A binder for this site has to cover exposed hydrophobic side chains while accommodating the charges and backbone groups around them. The target is a phage-associated protein of the BcepMu gp16 family from Pasteurellaceae, and the site includes a glycine-containing loop, a helix bearing both acidic and basic residues, and a nonpolar C-terminal tail.

Target sequence: MYSTVKHIVPQGEKRNMTNTVKTANQIKLEFHQQGKTISSWAKENGYSRTDVSRVINGLAKGQRGKTLEIAVKLGMVIL

Starting nanobody (VHH): QVQLQESGGGLVEAGGSLRLSCLGSGLMSRVHAMGWFRQAPGKEREFVASILWRDGYTNYADSVKGRFTISRDNAKNTVYLQMSSLKPEDTAVYYCAGLLSPYDYVWGQGTQVTVSS

The two are predicted to dock like this:
Amino acid sequence: MYSTVKHIVPQGEKRNMTNTVKTANQIKLEFHQQGKTISSWAKENGYSRTDVSRVINGLAKGQRGKTLEIAVKLGMVIL
Amino acid sequence: QVQLQESGGGLVEAGGSLRLSCLGSGLMSRVHAMGWFRQAPGKEREFVASILWRDGYTNYADSVKGRFTISRDNAKNTVYLQMSSLKPEDTAVYYCAGLLSPYDYVWGQGTQVTVSS
Repeated sequence: MYSTVKHIVPQGEKRNMTNTVKTANQIKLEFHQQGKTISSWAKENGYSRTDVSRVINGLAKGQRGKTLEIAVKLGMVIL
Repeated sequence: QVQLQESGGGLVEAGGSLRLSCLGSGLMSRVHAMGWFRQAPGKEREFVASILWRDGYTNYADSVKGRFTISRDNAKNTVYLQMSSLKPEDTAVYYCAGLLSPYDYVWGQGTQVTVSS
């Protein structure tokens, strides 16, 4: 189980995405497996590559605004 | 401050439908996503569905996909959960949640949904 943020979530199917938060390494692995880059994911979702990279690498922490949206969409924050 | 008020819970027969509403008030500009969690007696609170406030991006727990639909009305500061094909295992207190920052949630008081067989 890989998580930098813990939420109290009942045990359920892991494919429910929100039972655990994803780590930077899990996100990078998923990008690799899907043939995606930070740039391509950012373009698809309407974000700057820099903002997405900062969220993944922990520099922005996903505090508010678009960086928090990015964190939610990547599965690094539950909701 | 942000306050959330749920409504629409009740007793319904299995196979039936209910629509929950969550009205937000206060500094709604602080809310980046809204969603629903549920908690059955003796169990931990579990995620049900969420919607990003700005662009309407949605997520669902696998257990409710295809049966529940989350939607929003930004003008009314309201989020809805349309529940269909209800099962007894959907019985729980349903809580509306608003995401302010990564670890900072606002919660409603909850609304009871009871699904009889």

Numbering runs sequentially along each chain and follows no antibody scheme. All structures and binding outcomes here were computed, and none was measured in the laboratory. A script chose each round's swaps and applied them to the working design, the best one up to that point.

## Round 1: H32Y and P102V

H32 in CDR1 lay against target R64 and L68 and hydrogen-bonded to the G65 backbone, while P102 in CDR3 touched target Q63 and L68. The double swap was predicted to bind better and was kept.

In a shifted pose, Y32 preserved histidine's contacts. V102 additionally reached target L59, A60, K61 and V77 and formed backbone hydrogen bonds with G62 and Q63. Valine has the amide hydrogen that proline lacks, which may have helped, although this round did not separate the swaps.

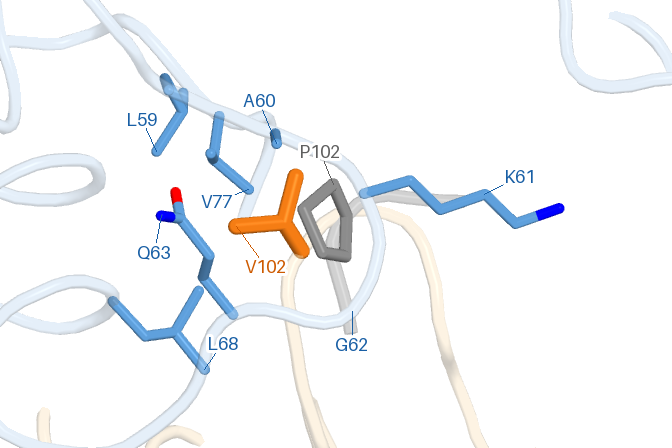
P102V, with the old side chain gray, the new one orange, and target L59 to Q63, L68 and V77 blue. Only one of the repeated predictions is pictured each time, with dashes for its possible hydrogen bonds; the discussion ignores those that don't recur across predictions.

## Round 2: D55Y and S101F

D55 in CDR2 formed a salt bridge with target K73, and S101 in CDR3 rested on target G62 and R64. The calculation strongly disfavored the pair, which was dropped. The nanobody could not be placed reliably, so a lost charge pair and crowding at the loop remained only possible explanations.

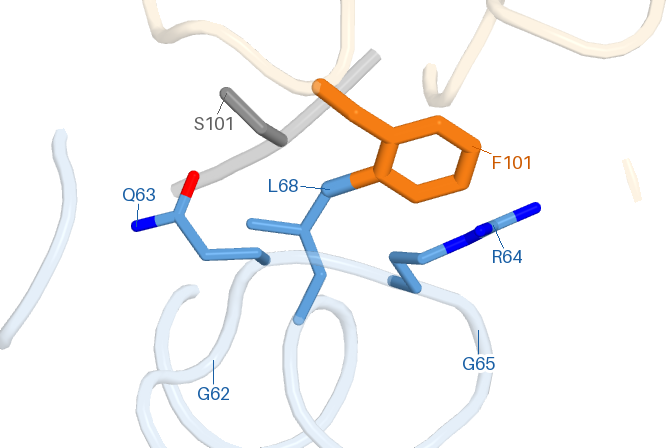
S101F beside target G62 to G65 and L68.

## Round 3: Y57W

Y57 in CDR2 leaned on K73 of the target helix. Tryptophan made a better predicted binder and entered the working design. It touched the same lysine, while binder A97 and Y105 lost their packing against target L79. The larger ring may have covered lysine's hydrocarbon stem more fully, but the contacts did not explain the gain.

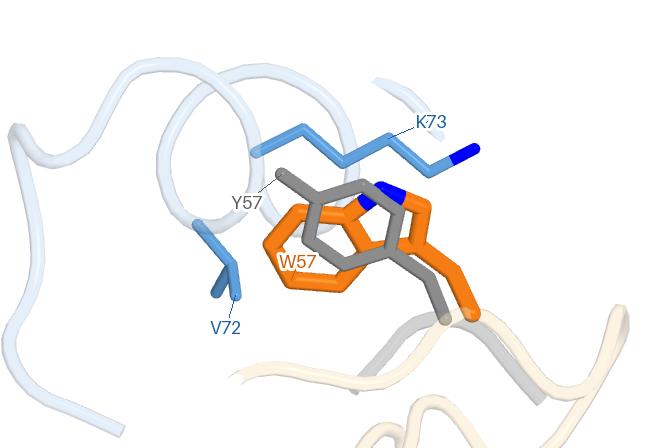
Y57W with target V72 and K73.

## Round 4: S101A

Binder S101 sat against G62 and R64 in the target loop. With alanine, predicted binding was about the same, and serine stayed. A101 retained only the G62 contact, suggesting that neither the hydroxyl nor the contact with R64 contributed much.

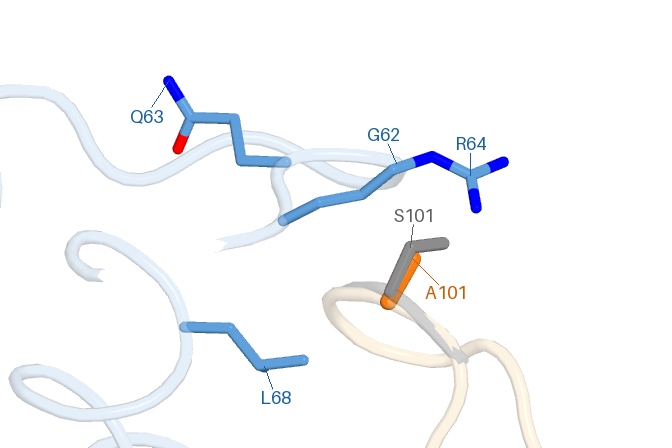
S101A near target G62, Q63, R64 and L68.

## Round 5: D55Q and V102T

Binder D55 paired with target K73, while V102 nestled among the target loop, L68 and V77. This variant was far inferior by the score and was discarded. No dependable pose emerged. Glutamine removed a charge and threonine replaced a methyl with a hydroxyl, and either could have been costly.

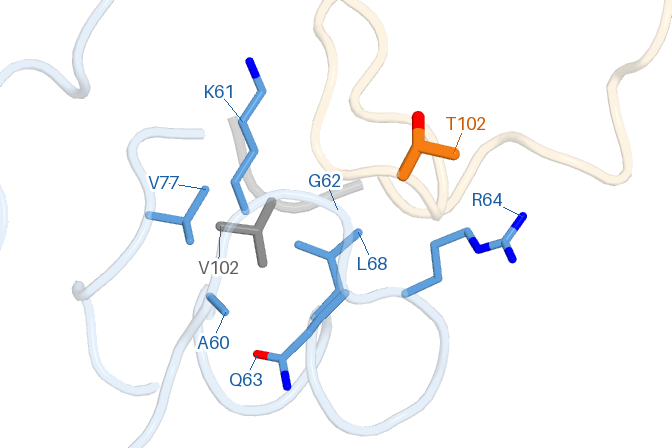
V102T laid onto the earlier design's pose, with target A60 to R64, L68 and V77.

## Round 6: V102P

This swap restored proline in CDR3, where V102 packed broadly and bonded to the backbone of target G62 and Q63. The revertant was predicted to bind worse, so valine remained.

P102 touched only target Q63 and L68, both backbone bonds disappeared, and binder S101 and Y103 lost contacts with the loop. Tested alone, the reversal supported a real contribution from valine, probably through both packing and backbone pairing.

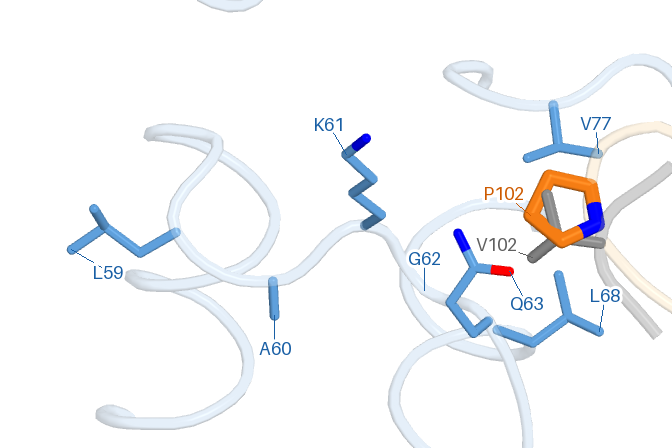
V102P against target L59 to Q63, L68 and V77.

## Round 7: A33Y

A33 in CDR1 only grazed target L79. Tyrosine gave a much poorer predicted binder and was rejected. Y33 reached target E69, V72 and L79 and bonded to the E69 backbone, but the pose moved and framework F37 lost target M17 and I78. The ring seemingly made room for itself at the expense of contacts elsewhere.

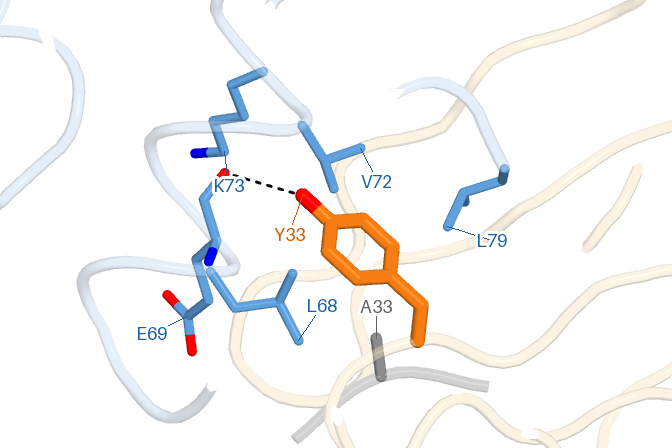
A33Y among target L68, E69, V72, K73 and L79.

## Round 8: N59K

N59 in CDR2 made only glancing contact with target L79. The calculation had no clear preference, and asparagine was retained. K59 gained a hydrogen bond to the L79 backbone, whose benefit may have been offset by the cost of ordering and desolvating lysine.

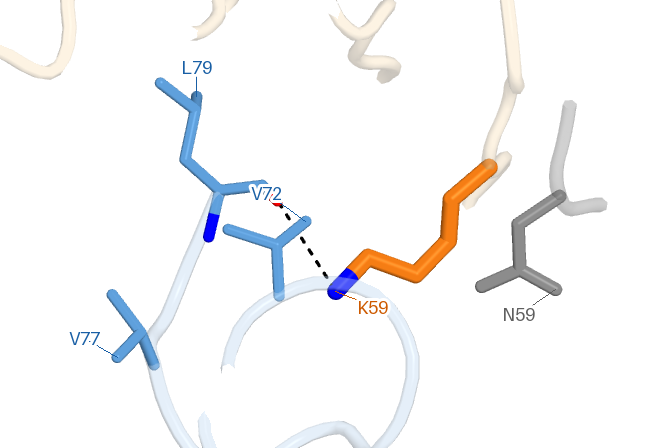
N59K with target V72, V77 and L79.

## Round 9: Y32F and Y105V

Binder Y32 covered target R64, G65 and L68, and Y105 in CDR3 hydrogen-bonded to the backbone of target I78. Predicted binding was far worse, and both tyrosines stayed.

In the altered pose, F32 lay on target L68, E69 and V72, while V105 merely brushed target K6. The I78 bond and several framework contacts were gone. Either tyrosine might have helped hold the earlier orientation.

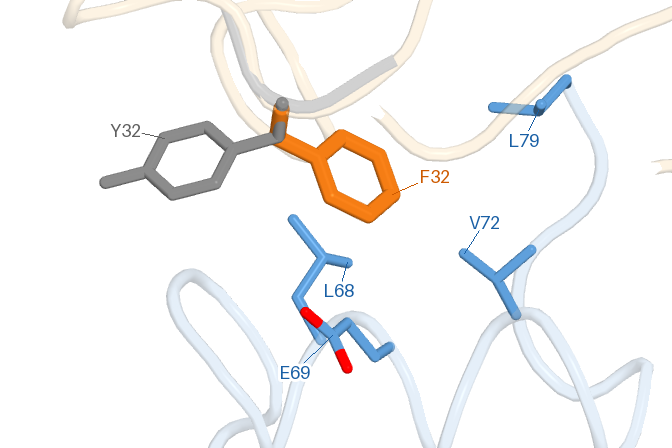
Y32F, with the old binder laid onto the new pose, near target L68, E69, V72 and L79.

## Round 10: W57Y and Y103W

Binder W57 rested on target K73, and Y103 in CDR3 on target K61. The combination was heavily disfavored by the calculation and set aside.

Y57 still touched K73 and bonded to its backbone. W103 moved to target V21, V77 and I78, while binder F47 lost its bond to target N19 and binder L99 lost target L79. Undoing round 3 probably explained part of the decline, and the relocated ring at 103 may have added to it.

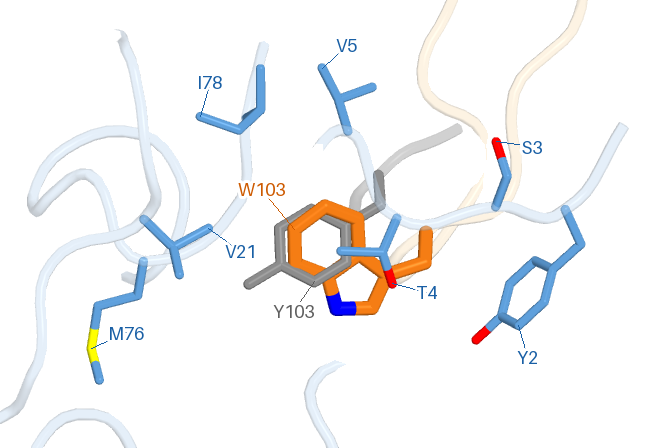
Y103W with target Y2 to V5, V21, M76 and I78.

## Round 11: L99Q

L99 in CDR3 met a hydrophobic cluster of target L68, V77 and L79. By the score, glutamine was greatly inferior, so leucine was kept. Q99 bonded to the L79 backbone but lost L68, and the pose shifted, separating framework F47 from L79. A polar amide was probably ill suited to this oily patch.

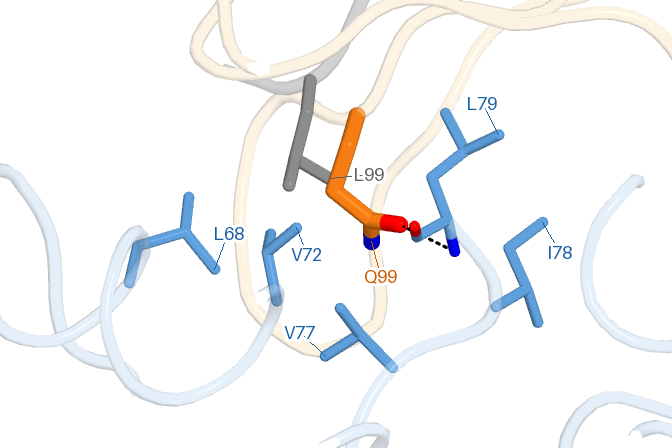
L99Q amid target L68, V72 and V77 to L79.

## Round 12: L52Q and W57K

In CDR2, L52 spanned target E69, V72 and K73, and W57 also touched K73. The resulting design was a far poorer predicted binder and went no further. Its placement was too uncertain to assign contacts. Plausibly, the swaps stripped nonpolar cover from the helix and brought a repelling charge near K73.

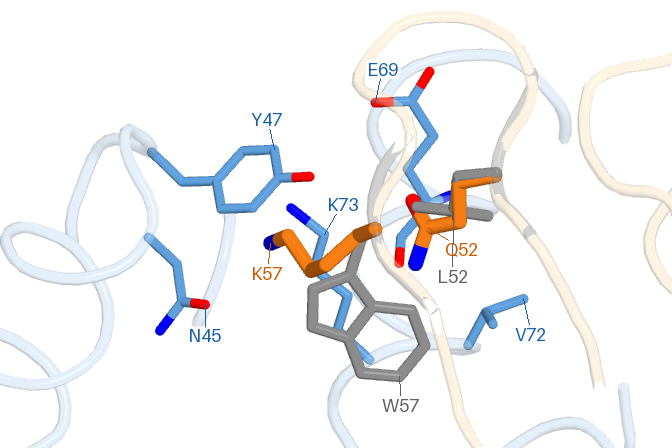
L52Q and W57K laid onto the earlier design's pose, with target N45, Y47, E69, V72 and K73.

## Round 13: S101A and V102A

Binder S101 touched target G62 and R64, while V102 engaged the target loop, L68 and V77. The calculation disfavored the double alanine, and it was not adopted.

Both alanines made only faint contact, and the backbone bonds at 102 were lost. Since S101A alone had been neutral, V102A was the likelier cause. Alanine has an amide hydrogen too, so valine's bulk apparently helped seat the backbone.

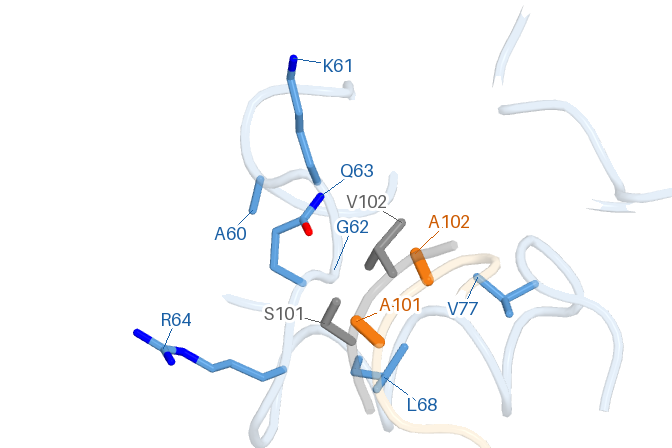
V102A and S101A beside target A60 to R64, L68 and V77.

## Round 14: S50L

S50 in CDR2 touched target L79 and hydrogen-bonded to its backbone. The leucine variant was predicted to bind worse and was dropped. L50 still touched L79, without the bond, but the nanobody shifted and framework F37 and E44 lost contacts. Leucine was probably too large for the space beside the tail.

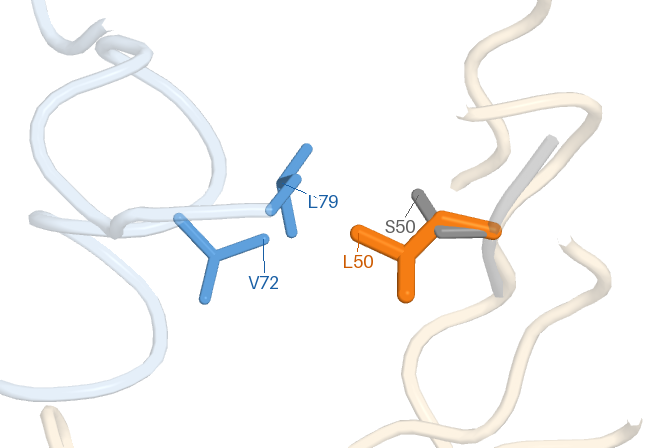
S50L next to target V72 and L79.

## Round 15: S50G and L52I

Binder S50 bonded to the backbone of target L79, and binder L52 lay across target E69, V72 and K73. Together the swaps were superior by the score, and both were carried forward.

I52 kept the same helix partners. G50 hardly reached L79, but binder A33 now packed against that residue and binder N59 bonded to its backbone. Extra room may have let the tail settle, or isoleucine may have fitted the helix better; neither swap was tested alone.

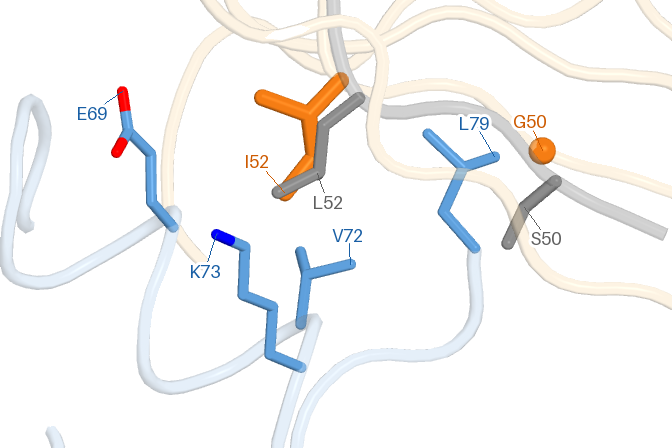
L52I and S50G with target E69, V72, K73 and L79.

## Round 16: D55M

Binder D55 formed a salt bridge with target K73 but also sat near the like charge of target E69. Methionine yielded a poorer predicted binder, and aspartate stayed. M55 only skimmed target Y47, E69 and K73, suggesting that aspartate's attraction had outweighed its repulsion.

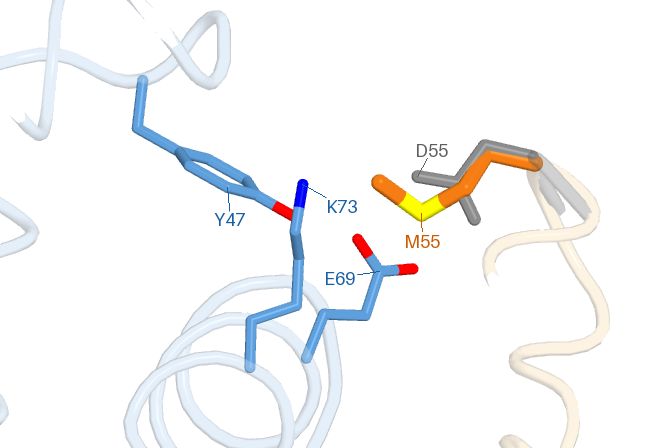
D55M near target Y47, E69 and K73.

## The resulting design

The best design came from round 15 and carried H32Y, S50G, L52I, Y57W and P102V. It was predicted to bind far better than the start, with a confidently modelled interface.

Final sequence: QVQLQESGGGLVEAGGSLRLSCLGSGLMSRVYAMGWFRQAPGKEREFVAGIIWRDGWTNYADSVKGRFTISRDNAKNTVYLQMSSLKPEDTAVYYCAGLLSVYDYVWGQGTQVTVSS

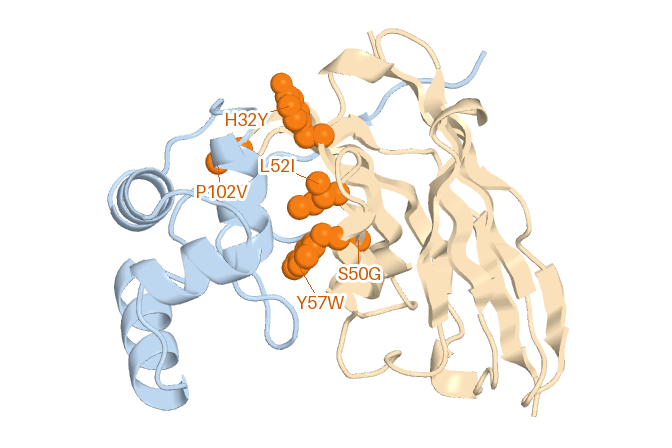
The whole final complex, with the target pale blue, the binder pale orange and side chains that differ from the start as orange spheres.

The predictions favored nonpolar cover for target L68 and the V77 to L79 tail, supplied by binder L99, V102 and framework F37 and F47. Valine at 102 combined that packing with backbone bonds to the target loop. Binder tyrosines 32, 103 and 105 flanked this core, the latter two bonding to the target backbone at M76 and I78. On the helix, the preferred binder had an aliphatic residue at 52, tryptophan at 57, and R54 and D55 paired with target E69 and K73.

Binder positions 59 and 101 tolerated lysine and alanine, respectively. The calculation disfavored bulk at 33 or 50, a polar amide at 99, proline or alanine at 102, and loss of the acid at 55. New local contacts were a poor trade when they pulled the framework away from the target.